# Designing a minibinder for an Acidobacteriaceae acyl-CoA thioesterase

The target is an acyl-CoA thioesterase from an Acidobacteriaceae bacterium.

Target sequence: MKARANNSPKQMPRRERFRFETRIRFIDTDASGRIHYTAMFRYFESAEIEFMRTLGISYSGGGDYAFPRVHVDCDFMLAIKHDDLVEIEVSLRKLGRSSMRLEFQTYMGDALAAKGAVVIVCMDRRTGRPLTIPEELRSKLSSALSNSEA

Starting binder sequence: MEIWYQAFELEDGDRYAEIFLVREDGRNRLFVTVYPDDDDDFDDDDDEVVEVDVEFDPDDRDELEAILSTLPFSREELDEVLDGIEEYAAQ

Structure prediction before any mutation:
Amino acid sequence: MKARANNSPKQMPRRERFRFETRIRFIDTDASGRIHYTAMFRYFESAEIEFMRTLGISYSGGGDYAFPRVHVDCDFMLAIKHDDLVEIEVSLRKLGRSSMRLEFQTYMGDALAAKGAVVIVCMDRRTGRPLTIPEELRSKLSSALSNSEA
Amino acid sequence: MEIWYQAFELEDGDRYAEIFLVREDGRNRLFVTVYPDDDDDFDDDDDEVVEVDVEFDPDDRDELEAILSTLPFSREELDEVLDGIEEYAAQ
């Protein structure tokens, strides 16, 4: 059965948009006081970790699986500076057989200041073969899937 | 170990493809999975999943085309995947 994108059941909005609030630290800025372009990926990672924690997913212990990142991007729309308070919204946009796509939107107040994405793949640590995401993990991730609506 | 990754929704709007090229020690392995976009359960008996798992010679385009032609790609999709693999493998 094909899931329909955004057909207005209240249960979808009850997942509530996950937002991670943080301040831009001085150490993460360049001489102009703006966030260093690579630092935004570290803030995305912090937001991702907390997002996964709400799903009961921990990054402790690797076992036989590796989860390399094979794609990252970020577009900056507004200058982000030291001590700015930001909220980073994390969305699981696609859950594939061996891959997942997370999207990030960084807000200053109501203004979108940056957005980006990360693709994480599931692979056998020893052989480098892509593996189907383990069922226990897939079950947790599926509960958070955004059904192709932002 | 190097990983090249591509994924897209097929032109039919119902299926999704995941493509991995894994390069290690001069060996090139191609993994492709095509599956229904709304499939939540990937078990061994799912007949709607089509897979490729092969080692290939990046200098042999005819071999790659023959391999990829077993997948339900349109001509345009096949050509784009072929071009992407060849461009990556030339690095």

Nothing here is measured in a lab: every structure and every effect is a computed prediction.

## 1. D41G/E87A

Q: What does D41G/E87A, in a binder loop and the second helix, do to the starting design?

A: It gives a better predicted binder, which becomes the running best. Neither position holds a steady contact with the target before or after. Two negative charges go, and glycine allows more loop shapes, but the contacts do not explain the gain.

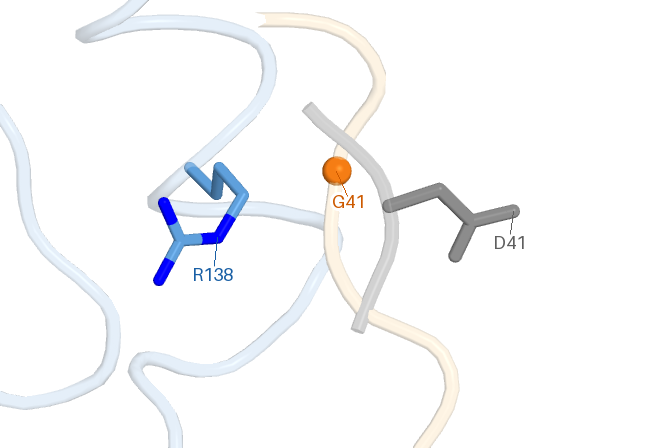
D41G near target R138, with the old side chain in gray, the new one in orange and target residues in blue. Dashes in these pictures mark polar contacts in a single prediction; some don't hold up in repeat predictions, and the text doesn't count them.

## 2. F20L/F31L

Q: How does F20L/F31L, on the binder's second and third strands, compare with the running best?

A: It is a large predicted loss and is dropped. In the running best, F20 rests on target S98, V121, M123 and P130, while F31 covers R129 and P130. With both leucines, no reliable complex emerges. Leucine is hydrophobic too, so this surface may need the breadth of an aromatic ring at one or both positions.

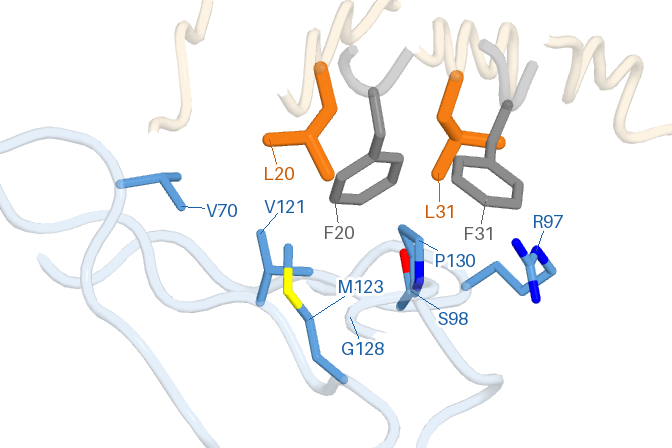
F20L/F31L among target residues including S98, V121, M123 and P130.

## 3. M1Q/Y35S

Q: What follows from M1Q/Y35S, at the binder's N-terminus and on its third strand?

A: The variant is a poorer predicted binder and is set aside. Q1 trades methionine's packing on target G128 for a hydrogen bond to its backbone. Y35 lies against target G96 and R97 and hydrogen-bonds to the R97 backbone, whereas the short S35 only grazes R97. Losing that cover is a plausible cause, though the two substitutions are not separated.

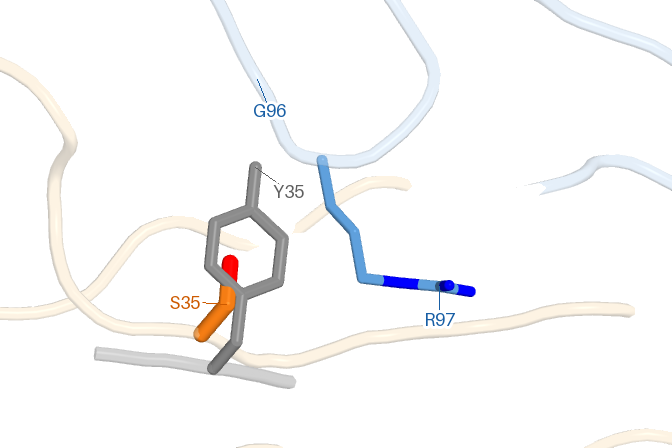
Y35S beside target G96 and R97.

## 4. F42E/E51D

Q: How does the binder fare with F42E/E51D, in a loop and on the fourth strand?

A: The result is a predicted loss, so the running best stands. D51, though shorter, keeps the salt bridge to target R97. E42 gives up phenylalanine's packing on R97 and finds no lasting partner, and binder D37 loses its salt bridge to target K94. An extra acid, it seems, need not pair with a nearby arginine.

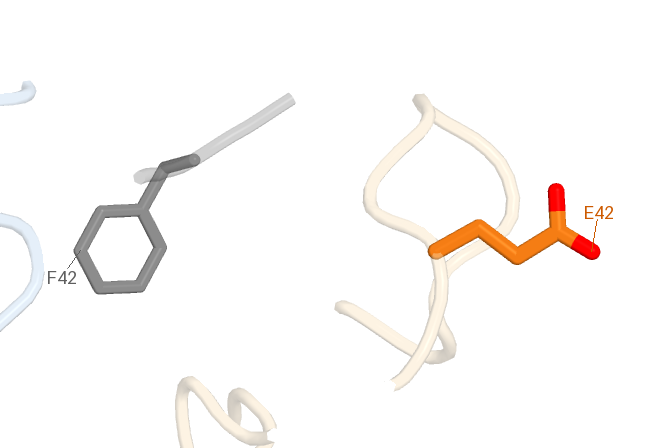
F42E, with the old binder laid onto the new pose and no target residue close enough to draw.

## 5. E18D/F20Y

Q: What happens with E18D/F20Y, both on the binder's second strand?

A: This is a much poorer predicted binder, and it is discarded. E18 normally hydrogen-bonds to the backbone of target R97, S98 and S99, and to the S99 side chain. The variant has no dependable pose to inspect. Aspartate may be too short for that network, or tyrosine's hydroxyl may sit badly in the largely nonpolar site of F20.

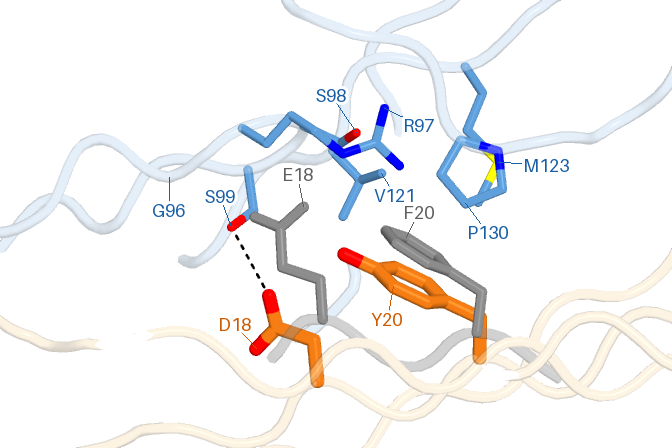
E18D/F20Y with target G96 to S99, V121, M123 and P130.

## 6. E18S/E51R

Q: Where does E18S/E51R, on the second and fourth strands, leave the binder?

A: It brings a large predicted loss and is not kept. The model cannot place this binder with confidence. Serine lacks the reach and charge of E18, and R51 puts a positive charge where glutamate pairs with target R97. Either could undermine the hold on that target loop.

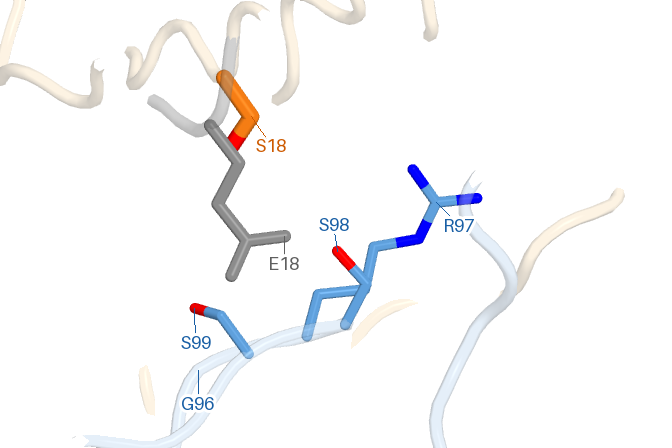
E18S next to target G96, R97, S98 and S99.

## 7. Q6M/E24L

Q: What is the effect of Q6M/E24L, on the binder's first and second strands?

A: It is a predicted gain, and both substitutions enter the running best. Position 6 has no steady target contact in either form. E24 has none either, but L24 settles against target T127, while binder F20 loses touch with M123. Leucine suits threonine's methyl group and may usefully extend the interface, although Q6M could also contribute.

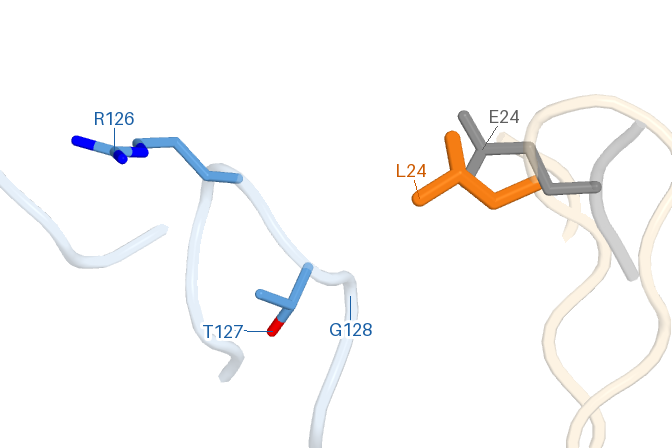
E24L by target R126, T127 and G128.

## 8. E18K/F42W

Q: How does E18K/F42W, on the second strand and in a loop, turn out?

A: The variant is a far poorer predicted binder and is left behind. No trustworthy pose is found. Lysine cannot accept the backbone hydrogen bonds that glutamate does, and it brings positive charge close to target R97. Tryptophan might also crowd the spot where F42, in the running best, meets target G96, R97, T132 and R138.

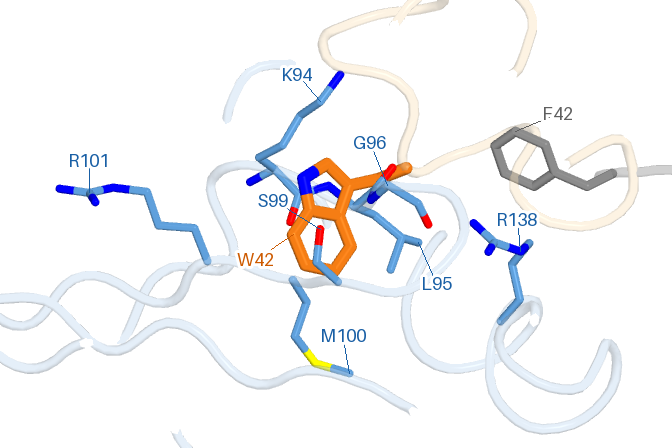
F42W, laid onto the earlier design's pose, near target residues including K94, L95, G96 and R138.

## 9. E18Y/R29Y

Q: What comes of E18Y/R29Y, which puts tyrosines on the second and third strands?

A: A large predicted loss follows, and the running best is unchanged. Replacing binder R29 removes a like charge near target R129, which looks sensible, yet the binder's placement becomes uncertain. Every replacement of E18 so far has had this effect, suggesting that its length and carboxylate both matter, although each comes with a second substitution.

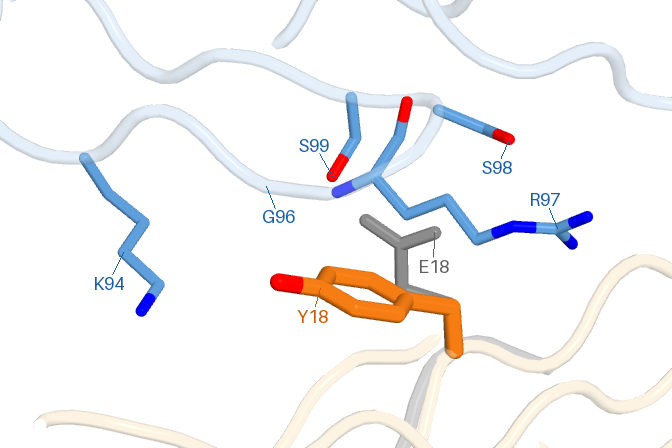
E18Y, laid onto the earlier design's pose, with target K94 and G96 to S99.

## 10. D40P/F42L

Q: What does D40P/F42L, within one binder loop, change?

A: It makes a better predicted binder and is carried forward. D40 has no steady contact, but P40 nestles against target G96, R97 and R138, much of the surface that F42 covers in the previous design. Both P40 and L42 form backbone hydrogen bonds with R97, and binder V49 now touches it too. Proline may stiffen the loop in a shape that fits around this arginine, but the gain belongs to the pair.

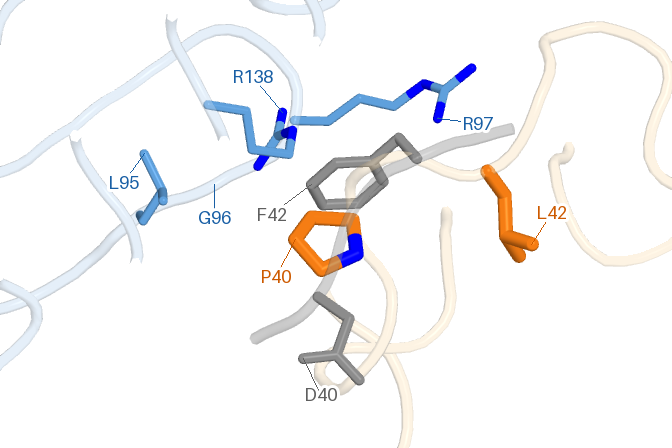
D40P/F42L, with the old binder laid onto the new pose, beside target L95, G96, R97 and R138.

## 11. Y35E/D44E

Q: How does Y35E/D44E, on the third strand and in the following loop, measure up?

A: It is a much poorer predicted binder and is not adopted. E35 keeps the hydrogen bond to the target R97 backbone and adds a salt bridge, but loses the ring's packing on G96 and R97. In the running best, D44 pairs with R97 and hydrogen-bonds to target T132; E44 merely brushes T132. Farther away, binder Y5 loses its hold on target S99 and V121. The new salt bridge apparently cannot make up for these changes.

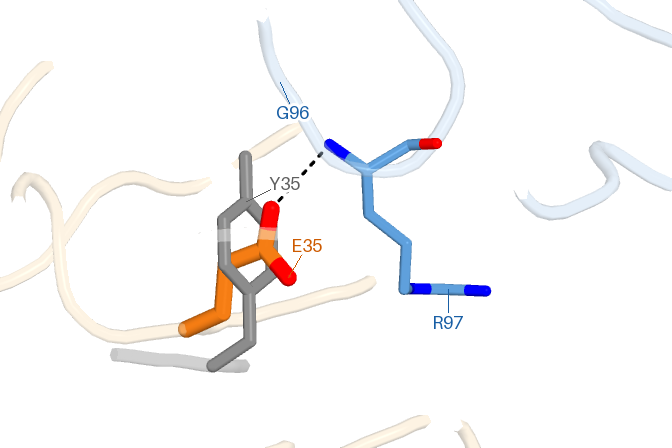
Y35E against target G96 and R97.

## 12. F31Y/V52A

Q: What about F31Y/V52A, on the binder's third and fourth strands?

A: Predicted binding is about the same, so the running best stays. Y31 covers target R129 and P130 as phenylalanine does, and position 52 makes no steady contact either way. The site seems to have room for a hydroxyl on the ring.

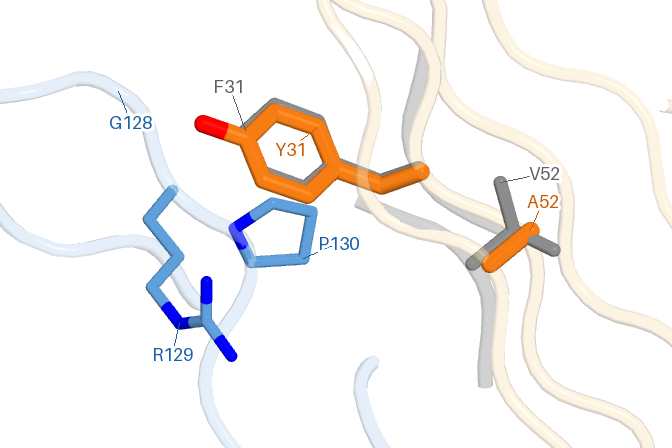
F31Y/V52A, shown with target G128, R129 and P130.

## 13. F31Y/Y35E

Q: What happens when the third strand carries F31Y/Y35E?

A: The pair causes a large predicted loss and is dropped. Y31 retains its usual contacts. E35 still touches target R97 and bonds to its backbone, but no longer covers G96. Binder P40 also lets go of R97, and D44 loses its bond to target T132. Since F31Y is tolerated in the previous variant, Y35E is the likelier cause.

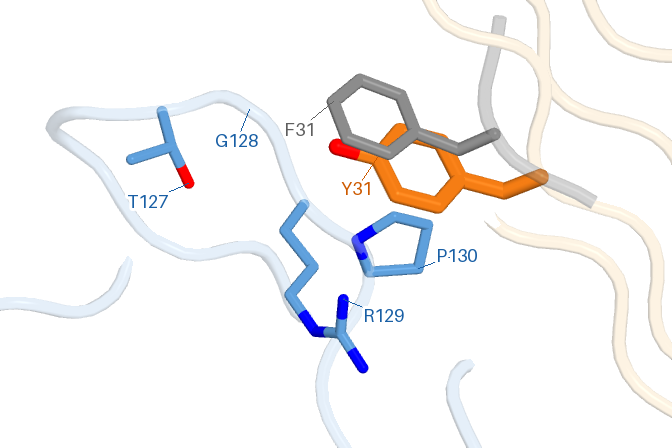
F31Y alongside target T127, G128, R129 and P130.

## 14. D44E/D46H

Q: How does the binder respond to the loop substitutions D44E/D46H?

A: There is no clear predicted change, and neither is kept. E44 only skims target R97, losing aspartate's salt bridge and its hydrogen bond to T132. Position 46 has no steady contact before or after. The bonds made by D44 therefore look dispensable.

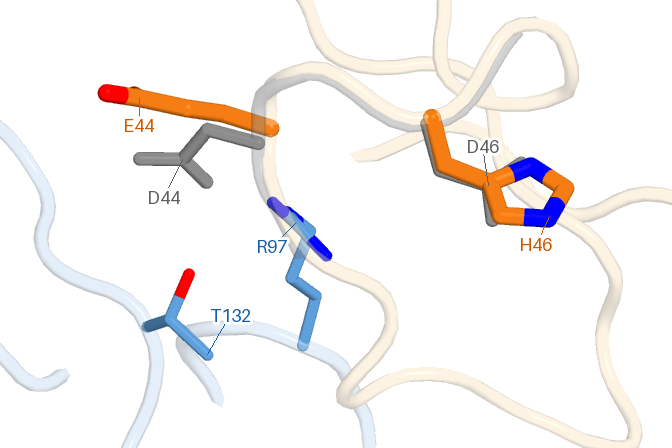
D44E/D46H near target R97 and T132.

## 15. F31Y/D44E

Q: What results from combining the strand and loop substitutions F31Y/D44E?

A: The variant is about level with the running best as a predicted binder and does not replace it. Y31 again lies on target R129 and P130, and E44 hardly reaches R97. Each accompanies Y35E in a large loss, so their harmlessness together points to Y35E as the source of both losses.

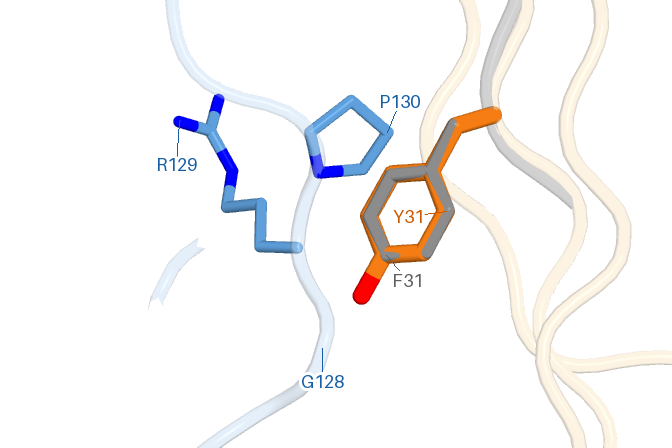
F31Y with target G128, R129 and P130.

## 16. I3M/F20P

Q: How does I3M/F20P, on the first and second strands, affect the design?

A: It is a large predicted loss and goes no further. M3 keeps isoleucine's contacts with target V70 and M123 but misses P68. P20 touches only target P130, leaving S98 and V121. Binder E18 also loses its bond to the S99 backbone, and L24 comes off T127. Proline lacks a backbone NH for strand pairing, so it may distort the strand carrying all three residues.

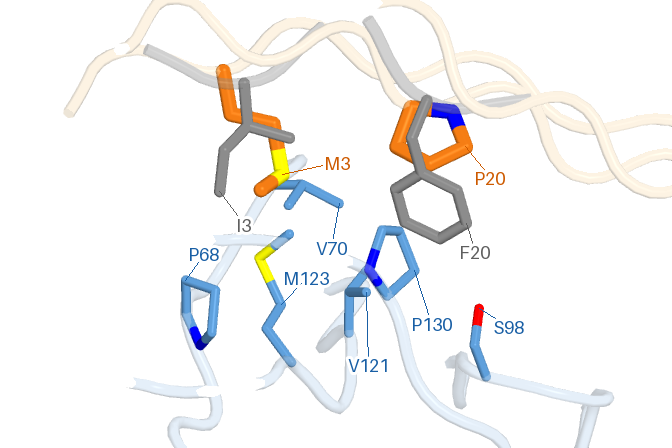
I3M/F20P among target P68, V70, S98, V121, M123 and P130.

## 17. L24P/F31E

Q: What does L24P/F31E, on the second and third strands, do?

A: It yields a far poorer predicted binder, and the running best remains. P24 makes only glancing contact with target T127 and R129. E31 still lies on R129 and P130 and gains a salt bridge to R129. Proline may upset the strand, or glutamate may be a poor stand-in for a ring over P130; this variant cannot distinguish the two.

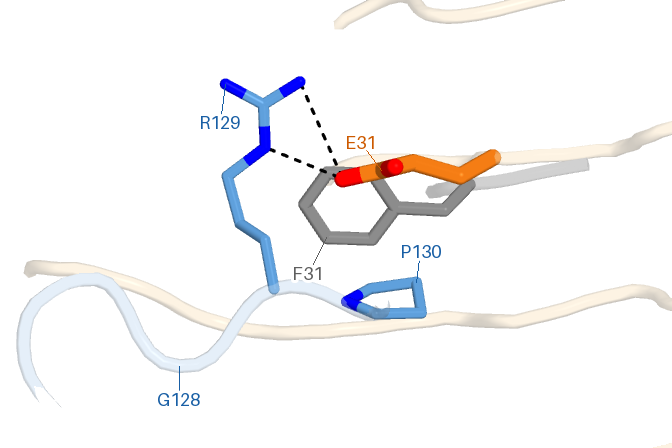
F31E beside target G128, R129 and P130.

## What this target wants

The best design overall is variant 10, which carries Q6M/E24L/D40P/D41G/F42L/E87A and is a much better predicted binder than the start.

Final binder sequence: MEIWYMAFELEDGDRYAEIFLVRLDGRNRLFVTVYPDDDPGLDDDDDEVVEVDVEFDPDDRDELEAILSTLPFSREELDEVLDGIEAYAAQ

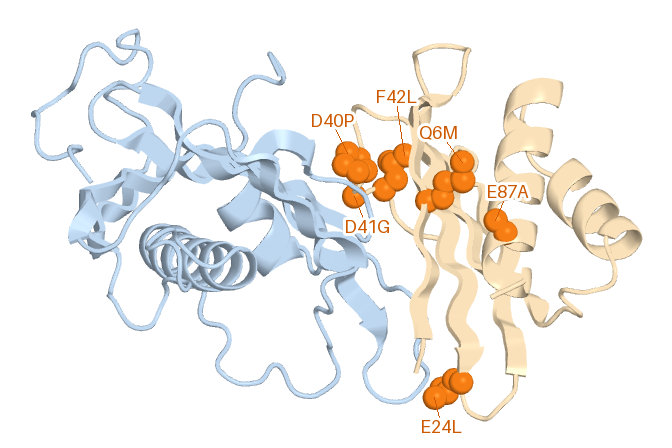
The final complex, with the target in pale blue, the binder in pale orange and side chains that differ from the start as orange spheres.

Substitutions come in pairs throughout, so lessons about single positions are inferences. The predictions favor a close fit around the target's G96 to S99 loop: glutamate at binder position 18 to bond with its backbone, tyrosine at 35 to cover G96 and R97, and the P40/L42 pair around R97.

Beside that loop, they favor nonpolar cover. Binder I3, Y5 and F20 share the patch around target V70, V121 and M123, an aromatic residue at 31 (phenylalanine or tyrosine) lies over R129 and P130, and L24 reaches T127. Binder D37 and D53 pair with target K94 and R129 but are never substituted, while position 44 tolerates either acid.

The predictions argue against replacing E18 or F20, putting serine or glutamate at 35, and introducing proline into the second strand. Above all, the target's arginines are no reason to trade rings for acids: every variant that does so is a poorer predicted binder, even when a new salt bridge forms.